Side-chain swaps in a minibinder against PtsN

The target is the PTS IIA-like nitrogen-regulatory protein PtsN from Sebaldella.

Target sequence: MKLNELFTEKNVELDMIAEYPEDIIRAGGNLLLKNGSVREGYIDEMLNSYEKIGAYMVISPGIAIPHARPDSSVIKSGISFIRLKNPVYFGHPENDPVTLVFSIAGTSGDNHIELIQSLSEILFDKNIVNSLYTVKNKEDFLKLLSEKEGK

Starting binder sequence: DDEEFIAELEKALKEIKKAAKEGKGSDDFLLIFLRIIYNFIIGYLYGEDDDDDDDDDDDEEEEEEREKLKKLAEKFKGQIKKIEEKRKKR

Computed backbone of the complex, before any changes:
Amino acid sequence: MKLNELFTEKNVELDMIAEYPEDIIRAGGNLLLKNGSVREGYIDEMLNSYEKIGAYMVISPGIAIPHARPDSSVIKSGISFIRLKNPVYFGHPENDPVTLVFSIAGTSGDNHIELIQSLSEILFDKNIVNSLYTVKNKEDFLKLLSEKEGK
Amino acid sequence: DDEEFIAELEKALKEIKKAAKEGKGSDDFLLIFLRIIYNFIIGYLYGEDDDDDDDDDDDEEEEEEREKLKKLAEKFKGQIKKIEEKRKKR
Repeated sequence: MKLNELFTEKNVELDMIAEYPEDIIRAGGNLLLKNGSVREGYIDEMLNSYEKIGAYMVISPGIAIPHARPDSSVIKSGISFIRLKNPVYFGHPENDPVTLVFSIAGTSGDNHIELIQSLSEILFDKNIVNSLYTVKNKEDFLKLLSEKEGK
Repeated sequence: DDEEFIAELEKALKEIKKAAKEGKGSDDFLLIFLRIIYNFIIGYLYGEDDDDDDDDDDDEEEEEEREKLKKLAEKFKGQIKKIEEKRKKR
């Protein structure tokens, strides 16, 4: 219901080349910034979370969900997607390496939970996840989410 | 906002416990949802900059909210373990 409305081609990056998790987290946050969802401070908070806690945002094999507190740095709820060209090790003992990165920002705790619920529905669908690894362009990515949430 | 966040977490946990007890919803879906929420709470609790200065005169309310979040994190972790153990028996 909500993810396909939050995505445009501006907050999707396919086959991104990166060596370091911090660059990936910054890139995901920059997609949120360019989409008008966050101010730069939110990106700093996501990077601080990684520095202080480590790879806690790697929630399942190959998938990371960077995020930070909902505060004044969040202008509107948003999500961004990055698929990495080559998997990157974030430092998670069981779920590394990472290929799919969903960065999220909610204006309140309610909005974060709603985003998490919608993302869980996507990640539970094995056919959708497999397709995320193989979509060839941003238009097909958007169609994939639109078809899932249209049902 | 912190009070609203805590209330939504308590509501979500209650709904998840009810779904798990009644056999509603997939255990796999509940695990994904619980793990992401747990991860979000951990980032919320421990992801702030070191300049988070809490020598404010009125920091007892912040300590209570932080303690509530820590207890909630443990409850989510416990629910995750319950579902994981249930799956092993299958």

All structures and outcomes here come from computational prediction rather than measurement, and real binding may differ.

The first candidate makes the swap Y46F in the binder's second helix, where the tyrosine rests against the target's I53. The swap is predicted to be neutral. Phenylalanine keeps the contact, which suggests that the ring matters more than its hydroxyl. The starting sequence remains the working design.

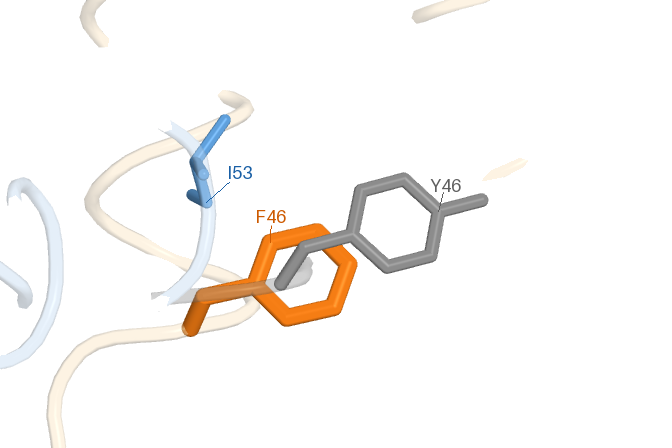
Y46F beside the target's I53, with the old side chain in gray, the new one in orange and the target in blue. In every panel, a dashed line is a polar contact in that particular model; the text counts only contacts that most of the models share.

D49H changes a binder loop residue that only grazes the target's N48 and K52. The modelled interface holds level. Histidine forms a hydrogen bond to the target's R69, but such bonds on an exposed loop compete with water and may be worth little. The swap is not kept.

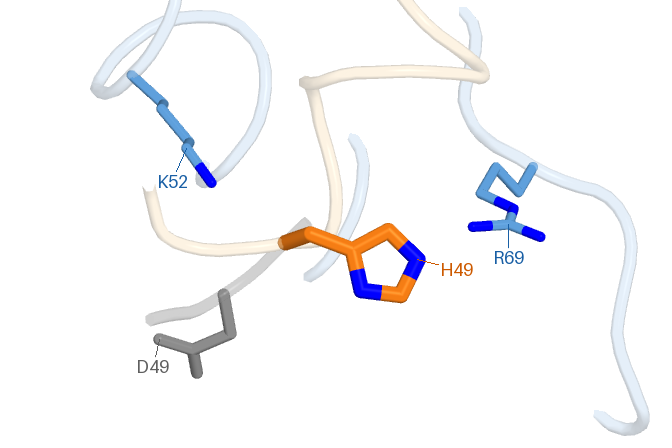
D49H near the target's K52 and R69, with the old binder laid onto the new pose.

Next come F33E and G43K, both in the second helix. The binder's F33 lies on the target's I116, Q117 and S120, while its G43 sits just within reach of the target's S49, I53 and Y56. The result is a large predicted loss, and the binder can no longer be placed reliably. Glutamate would put a charge against a partly hydrophobic surface, and lysine may not fit where glycine did. Either could be responsible, and both are dropped.

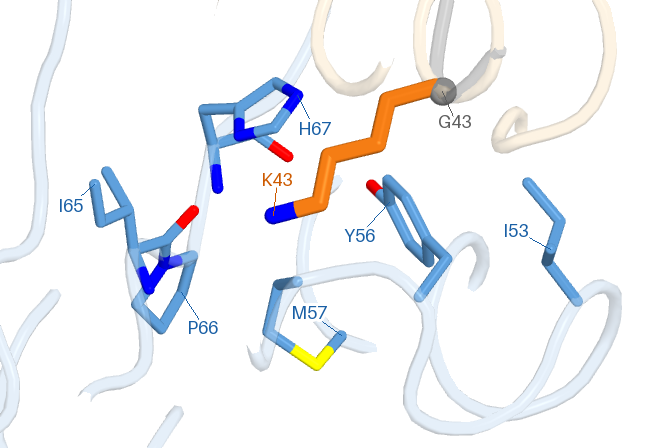
G43K, laid onto the earlier design's pose, near the target's I53, Y56, I65 and H67.

F40N and Y44F lie a turn apart on the same helix. The binder's F40 contacts the target's H67, H112 and I116, and its Y44 leans on the target's R69 and P70, with a backbone hydrogen bond to R69. This candidate underperforms in silico and is discarded. Its pose is too uncertain to show new contacts, so the cause could be the asparagine, the missing hydroxyl or both.

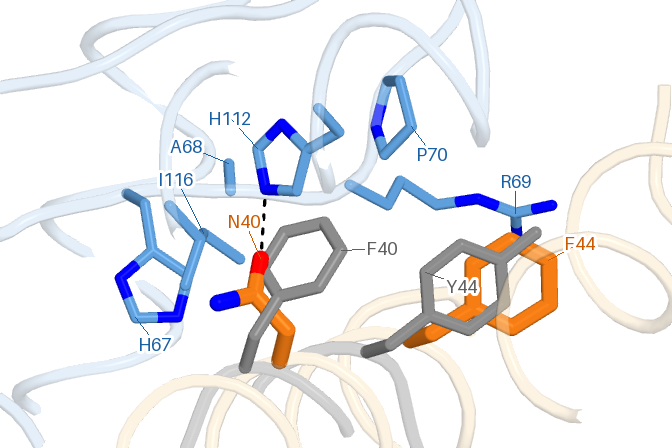
F40N and Y44F with the target's H67, R69, P70, H112 and I116.

D50E lengthens an acidic loop residue of the binder that forms a salt bridge with the target's K52. The prediction shows no real change. Glutamate finds no lasting partner, so the bridge probably contributes little. D50 stays.

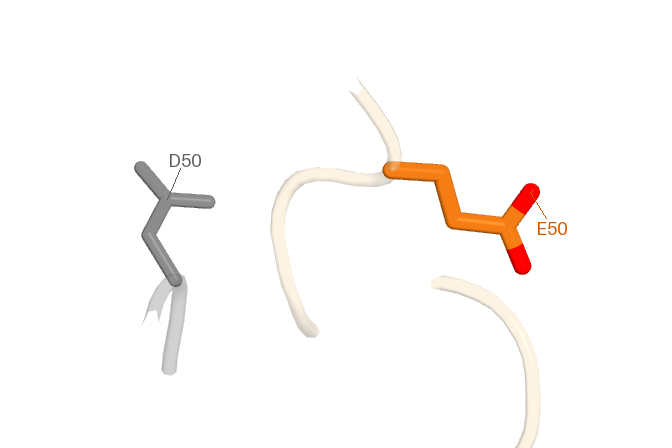
D50E, with the old binder laid onto the new pose and no target residue close enough to draw.

L9V is paired with F33L. The binder's L9, in the first helix, brushes the target's I113, and its F33 covers the target's I116, Q117 and S120. Together the swaps are predicted to be neutral, and neither is adopted. Valine remains at the margin, while leucine meets the same residues as phenylalanine did. An aromatic ring appears unnecessary at position 33.

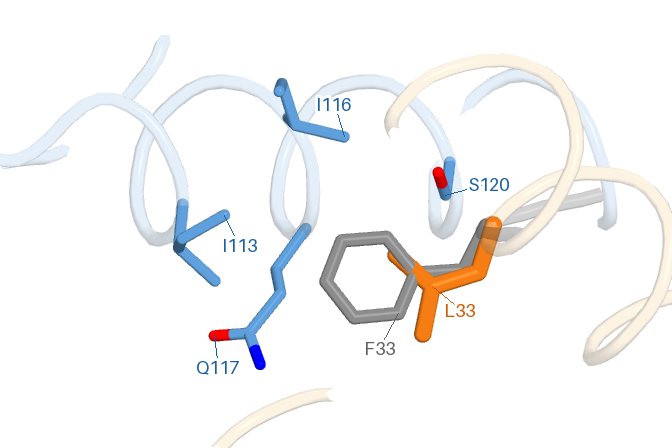
F33L against the target's I113, I116, Q117 and S120.

F40V shrinks the binder side chain facing the target's H67, H112 and I116. The modelled interface improves. Valine reaches the same residues, and the binder's E8 now touches the target's G109, although its N39 loses a hydrogen bond to the backbone of the target's Y56. Phenylalanine may have been too bulky for this spot, but size cannot be the whole story, since the candidate with asparagine and Y44F fell behind. F40V enters the working design.

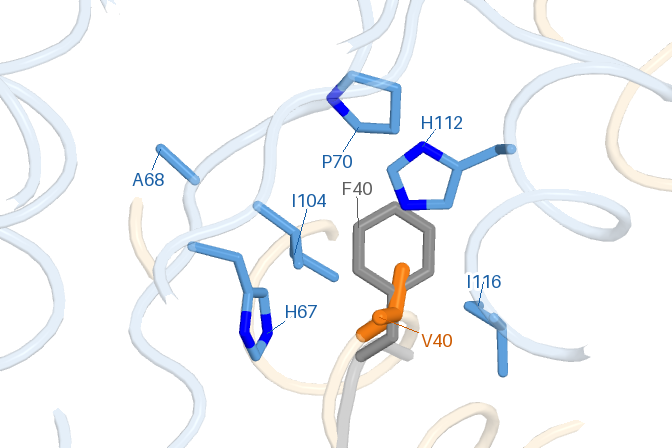
F40V among the target's H67, I104, H112 and I116.

The next candidate combines F33Y, at the ring lying on the target's I116, Q117 and S120, with D51M, at a binder loop position that has no stable target contact. It finishes level with the working design in the prediction. Tyrosine keeps the ring's contacts, so there seems to be room for a hydroxyl, and methionine stays unengaged. Neither swap is kept.

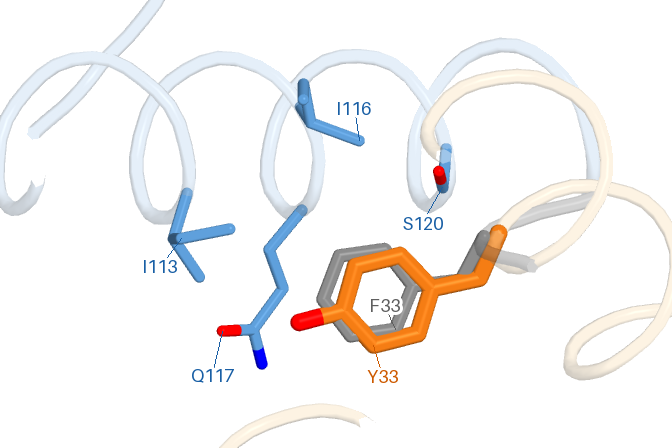
F33Y against the target's I113, I116, Q117 and S120.

E8A and G25R act at separate sites. The binder's E8, in the first helix, touches the target's G109 and D110, placing negative charges close together. Its G25, in the loop before the second helix, has no regular partner. The pair brings a large predicted gain. Alanine keeps the G109 contact without the like-charge repulsion, and arginine forms a salt bridge with the target's E121. The hydrogen bond from the binder's N39 to the target's Y56 also returns. Both swaps plausibly suit these acidic parts of the target, though their shares cannot be separated. Both join the working design.

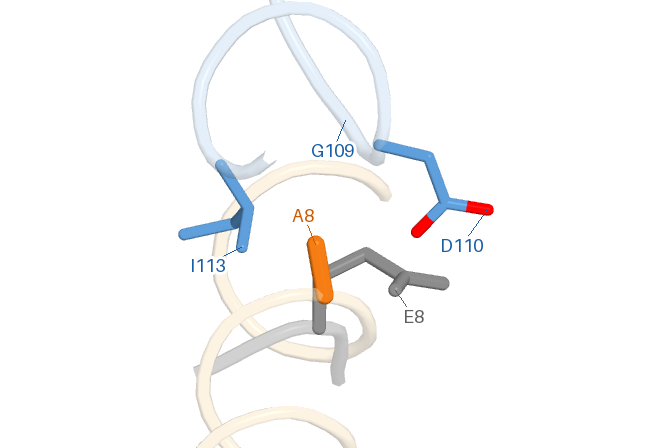
E8A beside the target's G109, D110 and I113.

N39S shortens a second-helix residue that nestles against the target's Y56 and I59, hydrogen bonding to the Y56 backbone and, through its own backbone, to the target's H67. The computed outcome is essentially unchanged. Serine preserves the hydrogen bonds but gives up the packing, which the binder's I36 and I42 may make up by reaching the target's I59 and Y56. N39 is retained.

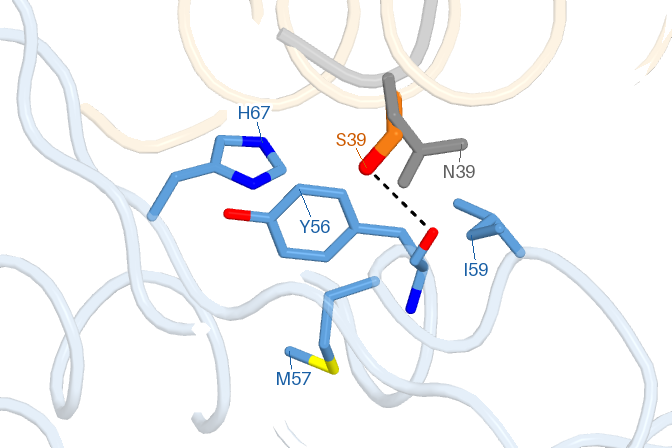
N39S near the target's Y56, M57, I59 and H67.

A12R and I32T alter one residue in each of the two helices. The binder's A12 touches the target's I113, and its I32 sits against the target's S120 and F124. There is neither a predicted gain nor a loss. Arginine keeps I113 and adds a hydrogen bond to the target's Q117. Threonine, branched like isoleucine, keeps the old contacts and reaches the target's L123. Other contacts come and go, so small effects may cancel. The working design is unchanged.

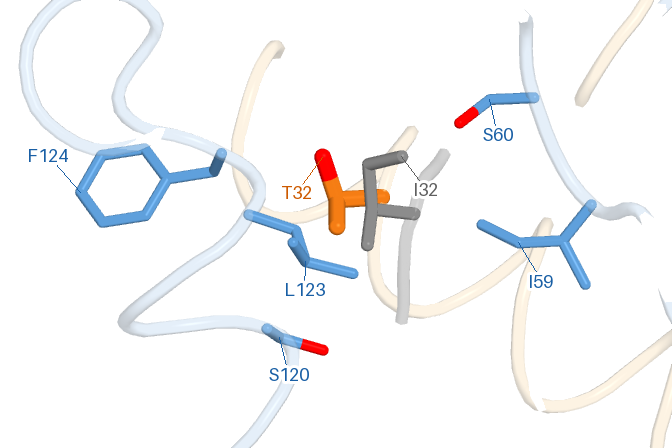
I32T beside the target's S120, L123 and F124.

I32H and N39H replace the binder's isoleucine on the target's S120 and F124 and its asparagine at the target's Y56, I59 and H67. The modelled interface deteriorates sharply. H32 adds a hydrogen bond to the backbone of the target's S120 and touches L123. H39 still rests on Y56 and I59 but loses the hydrogen bonds that both asparagine and serine made. That loss, or the bulk of the rings, may explain the result, but neither swap is isolated. Both are dropped.

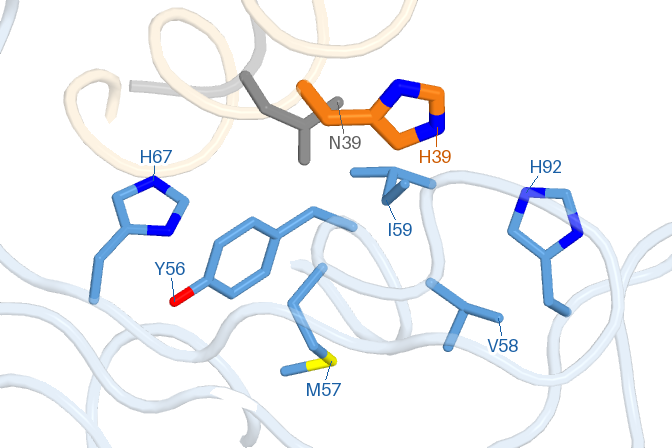
N39H near the target's Y56, I59, H67 and H92.

R25A removes the binder's arginine that pairs with the target's E121, while F33W enlarges the ring now spanning the target's I113, I116, Q117 and S120. The candidate comes out far behind in the prediction and is set aside. Alanine makes no lasting contact, and tryptophan retains only S120, to which it hydrogen bonds. The lost salt bridge and the lost hydrophobic packing are both plausible causes.

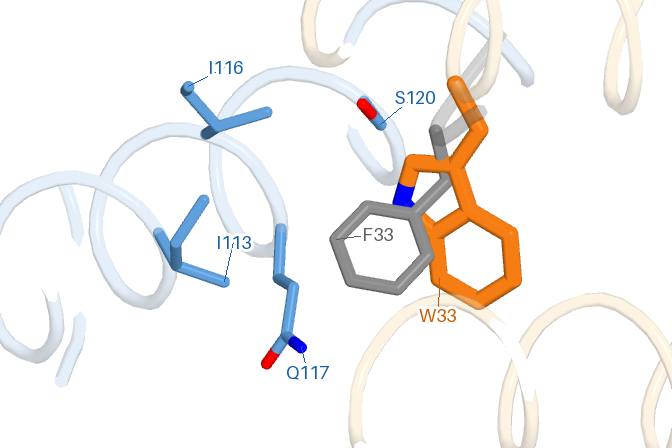
F33W with the target's I113, I116, Q117 and S120.

A8S and F29Y each add a hydroxyl. The binder's A8 touches the target's G109, and its F29 lies across the target's S120, E121 and F124. The combination is predicted to be neutral. Serine adds hydrogen bonds to the target's D110, and tyrosine keeps the ring's contacts. Position 8 seems to accept either small, uncharged residue, and the new bonds may merely replace bonds to water. Neither swap is carried forward.

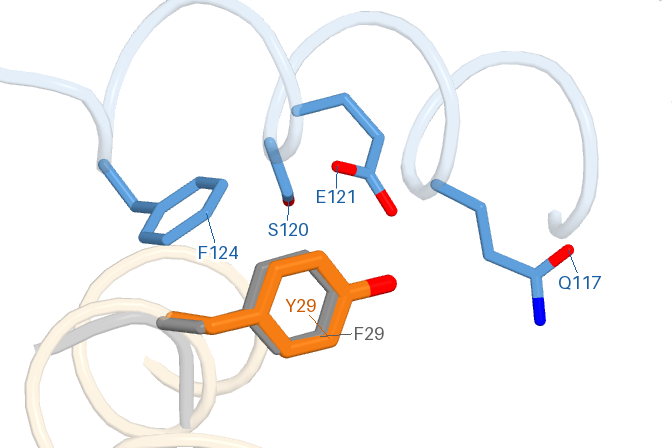
F29Y beside the target's Q117, S120, E121 and F124.

E4Y comes with I36M. The binder's E4, in the first helix, skims the target's S108 and G109, and its I36, in the second, meets the target's hydrophobic I65, I116 and L119. The pair is predicted to be deleterious and is not kept. Tyrosine has no consistent contact, whereas methionine extends its reach to the target's I59 and S120. The contacts do not explain the loss, and they show that touching more residues need not help.

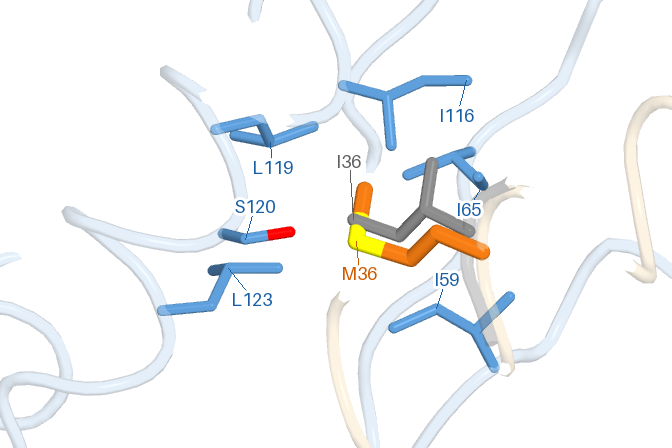
I36M among the target's I59, I65, I116, L119 and S120.

E4D and V40S shorten the binder's glutamate near the target's S108 and G109 and replace its valine, which by now touches only the target's H67. This candidate outperforms the working design in silico. Aspartate hydrogen bonds to the backbone of G109, and serine to the target's H67 and H112. A small hydroxyl probably suits these histidines, perhaps with a geometry that asparagine could not match, but the gain may come from either swap. Both enter the working design.

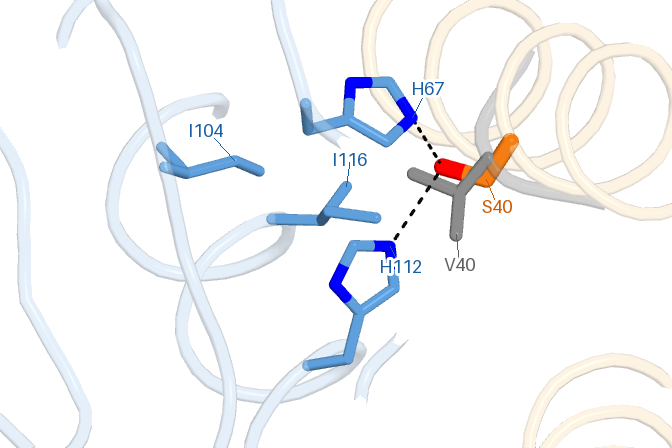
V40S with the target's H67, I104, H112 and I116.

D28Y and G43W put aromatic side chains on the second helix. The binder's D28 touches the target's F124, and its G43 faintly contacts the target's S49, I53 and Y56. A large predicted loss follows, and both are discarded. Tyrosine keeps F124 and reaches the target's K126. Tryptophan presses on S49, I53 and Y56, while the binder's I42 and Y46 lose their hold on I53. It may wedge the helix away, which would fit the loss seen with G43K, though neither swap at 43 is tested alone.

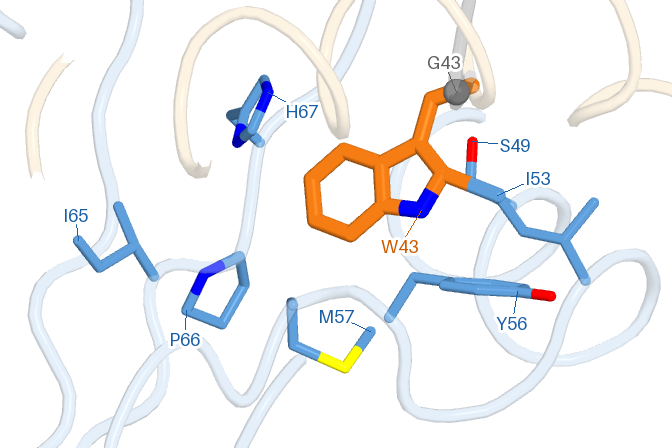
G43W against the target's S49, I53, Y56 and H67.

The best design overall carries E4D, E8A, G25R and F40S, the last reached by way of valine. It comes out far ahead of the start in the prediction, with a confidently modelled interface.

Final binder sequence: DDEDFIAALEKALKEIKKAAKEGKRSDDFLLIFLRIIYNSIIGYLYGEDDDDDDDDDDDEEEEEEREKLKKLAEKFKGQIKKIEEKRKKR

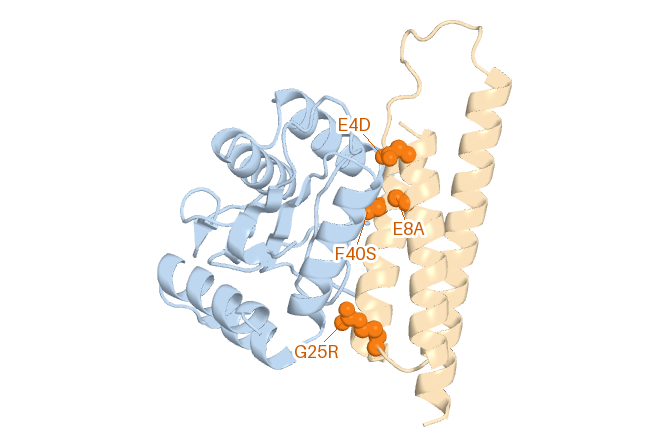
The final complex, with the target in pale blue, the binder in pale orange and the side chains that differ from the start as orange spheres.

Against this target, the predictions favor an interface carried by the binder's second helix. Its F29, I32, F33, I36 and I37 cover the target's largely hydrophobic surface around I59, I65, I113, I116 and F124, and leucine or tyrosine also serves at 33. Further along, the binder's I42 and Y46 cover the target's I53, and its Y44 and E48 engage the target's R69. Between these groups, the model prefers small side chains: asparagine or serine at 39 to bond with the backbone of the target's Y56, serine or valine at 40 facing the target's H67, and glycine at 43.

At the edges, the favored design has aspartate at binder position 4 by the backbone of the target's G109, a small uncharged residue at 8 beside the target's D110, and arginine at 25 opposite the target's E121. The predictions caution against bulk at 43, glutamate or tryptophan at 33, histidines at 32 and 39, and giving up R25, although each warning rests on paired swaps. The changes tried in the binder's loop from 49 to 51 bring no predicted benefit.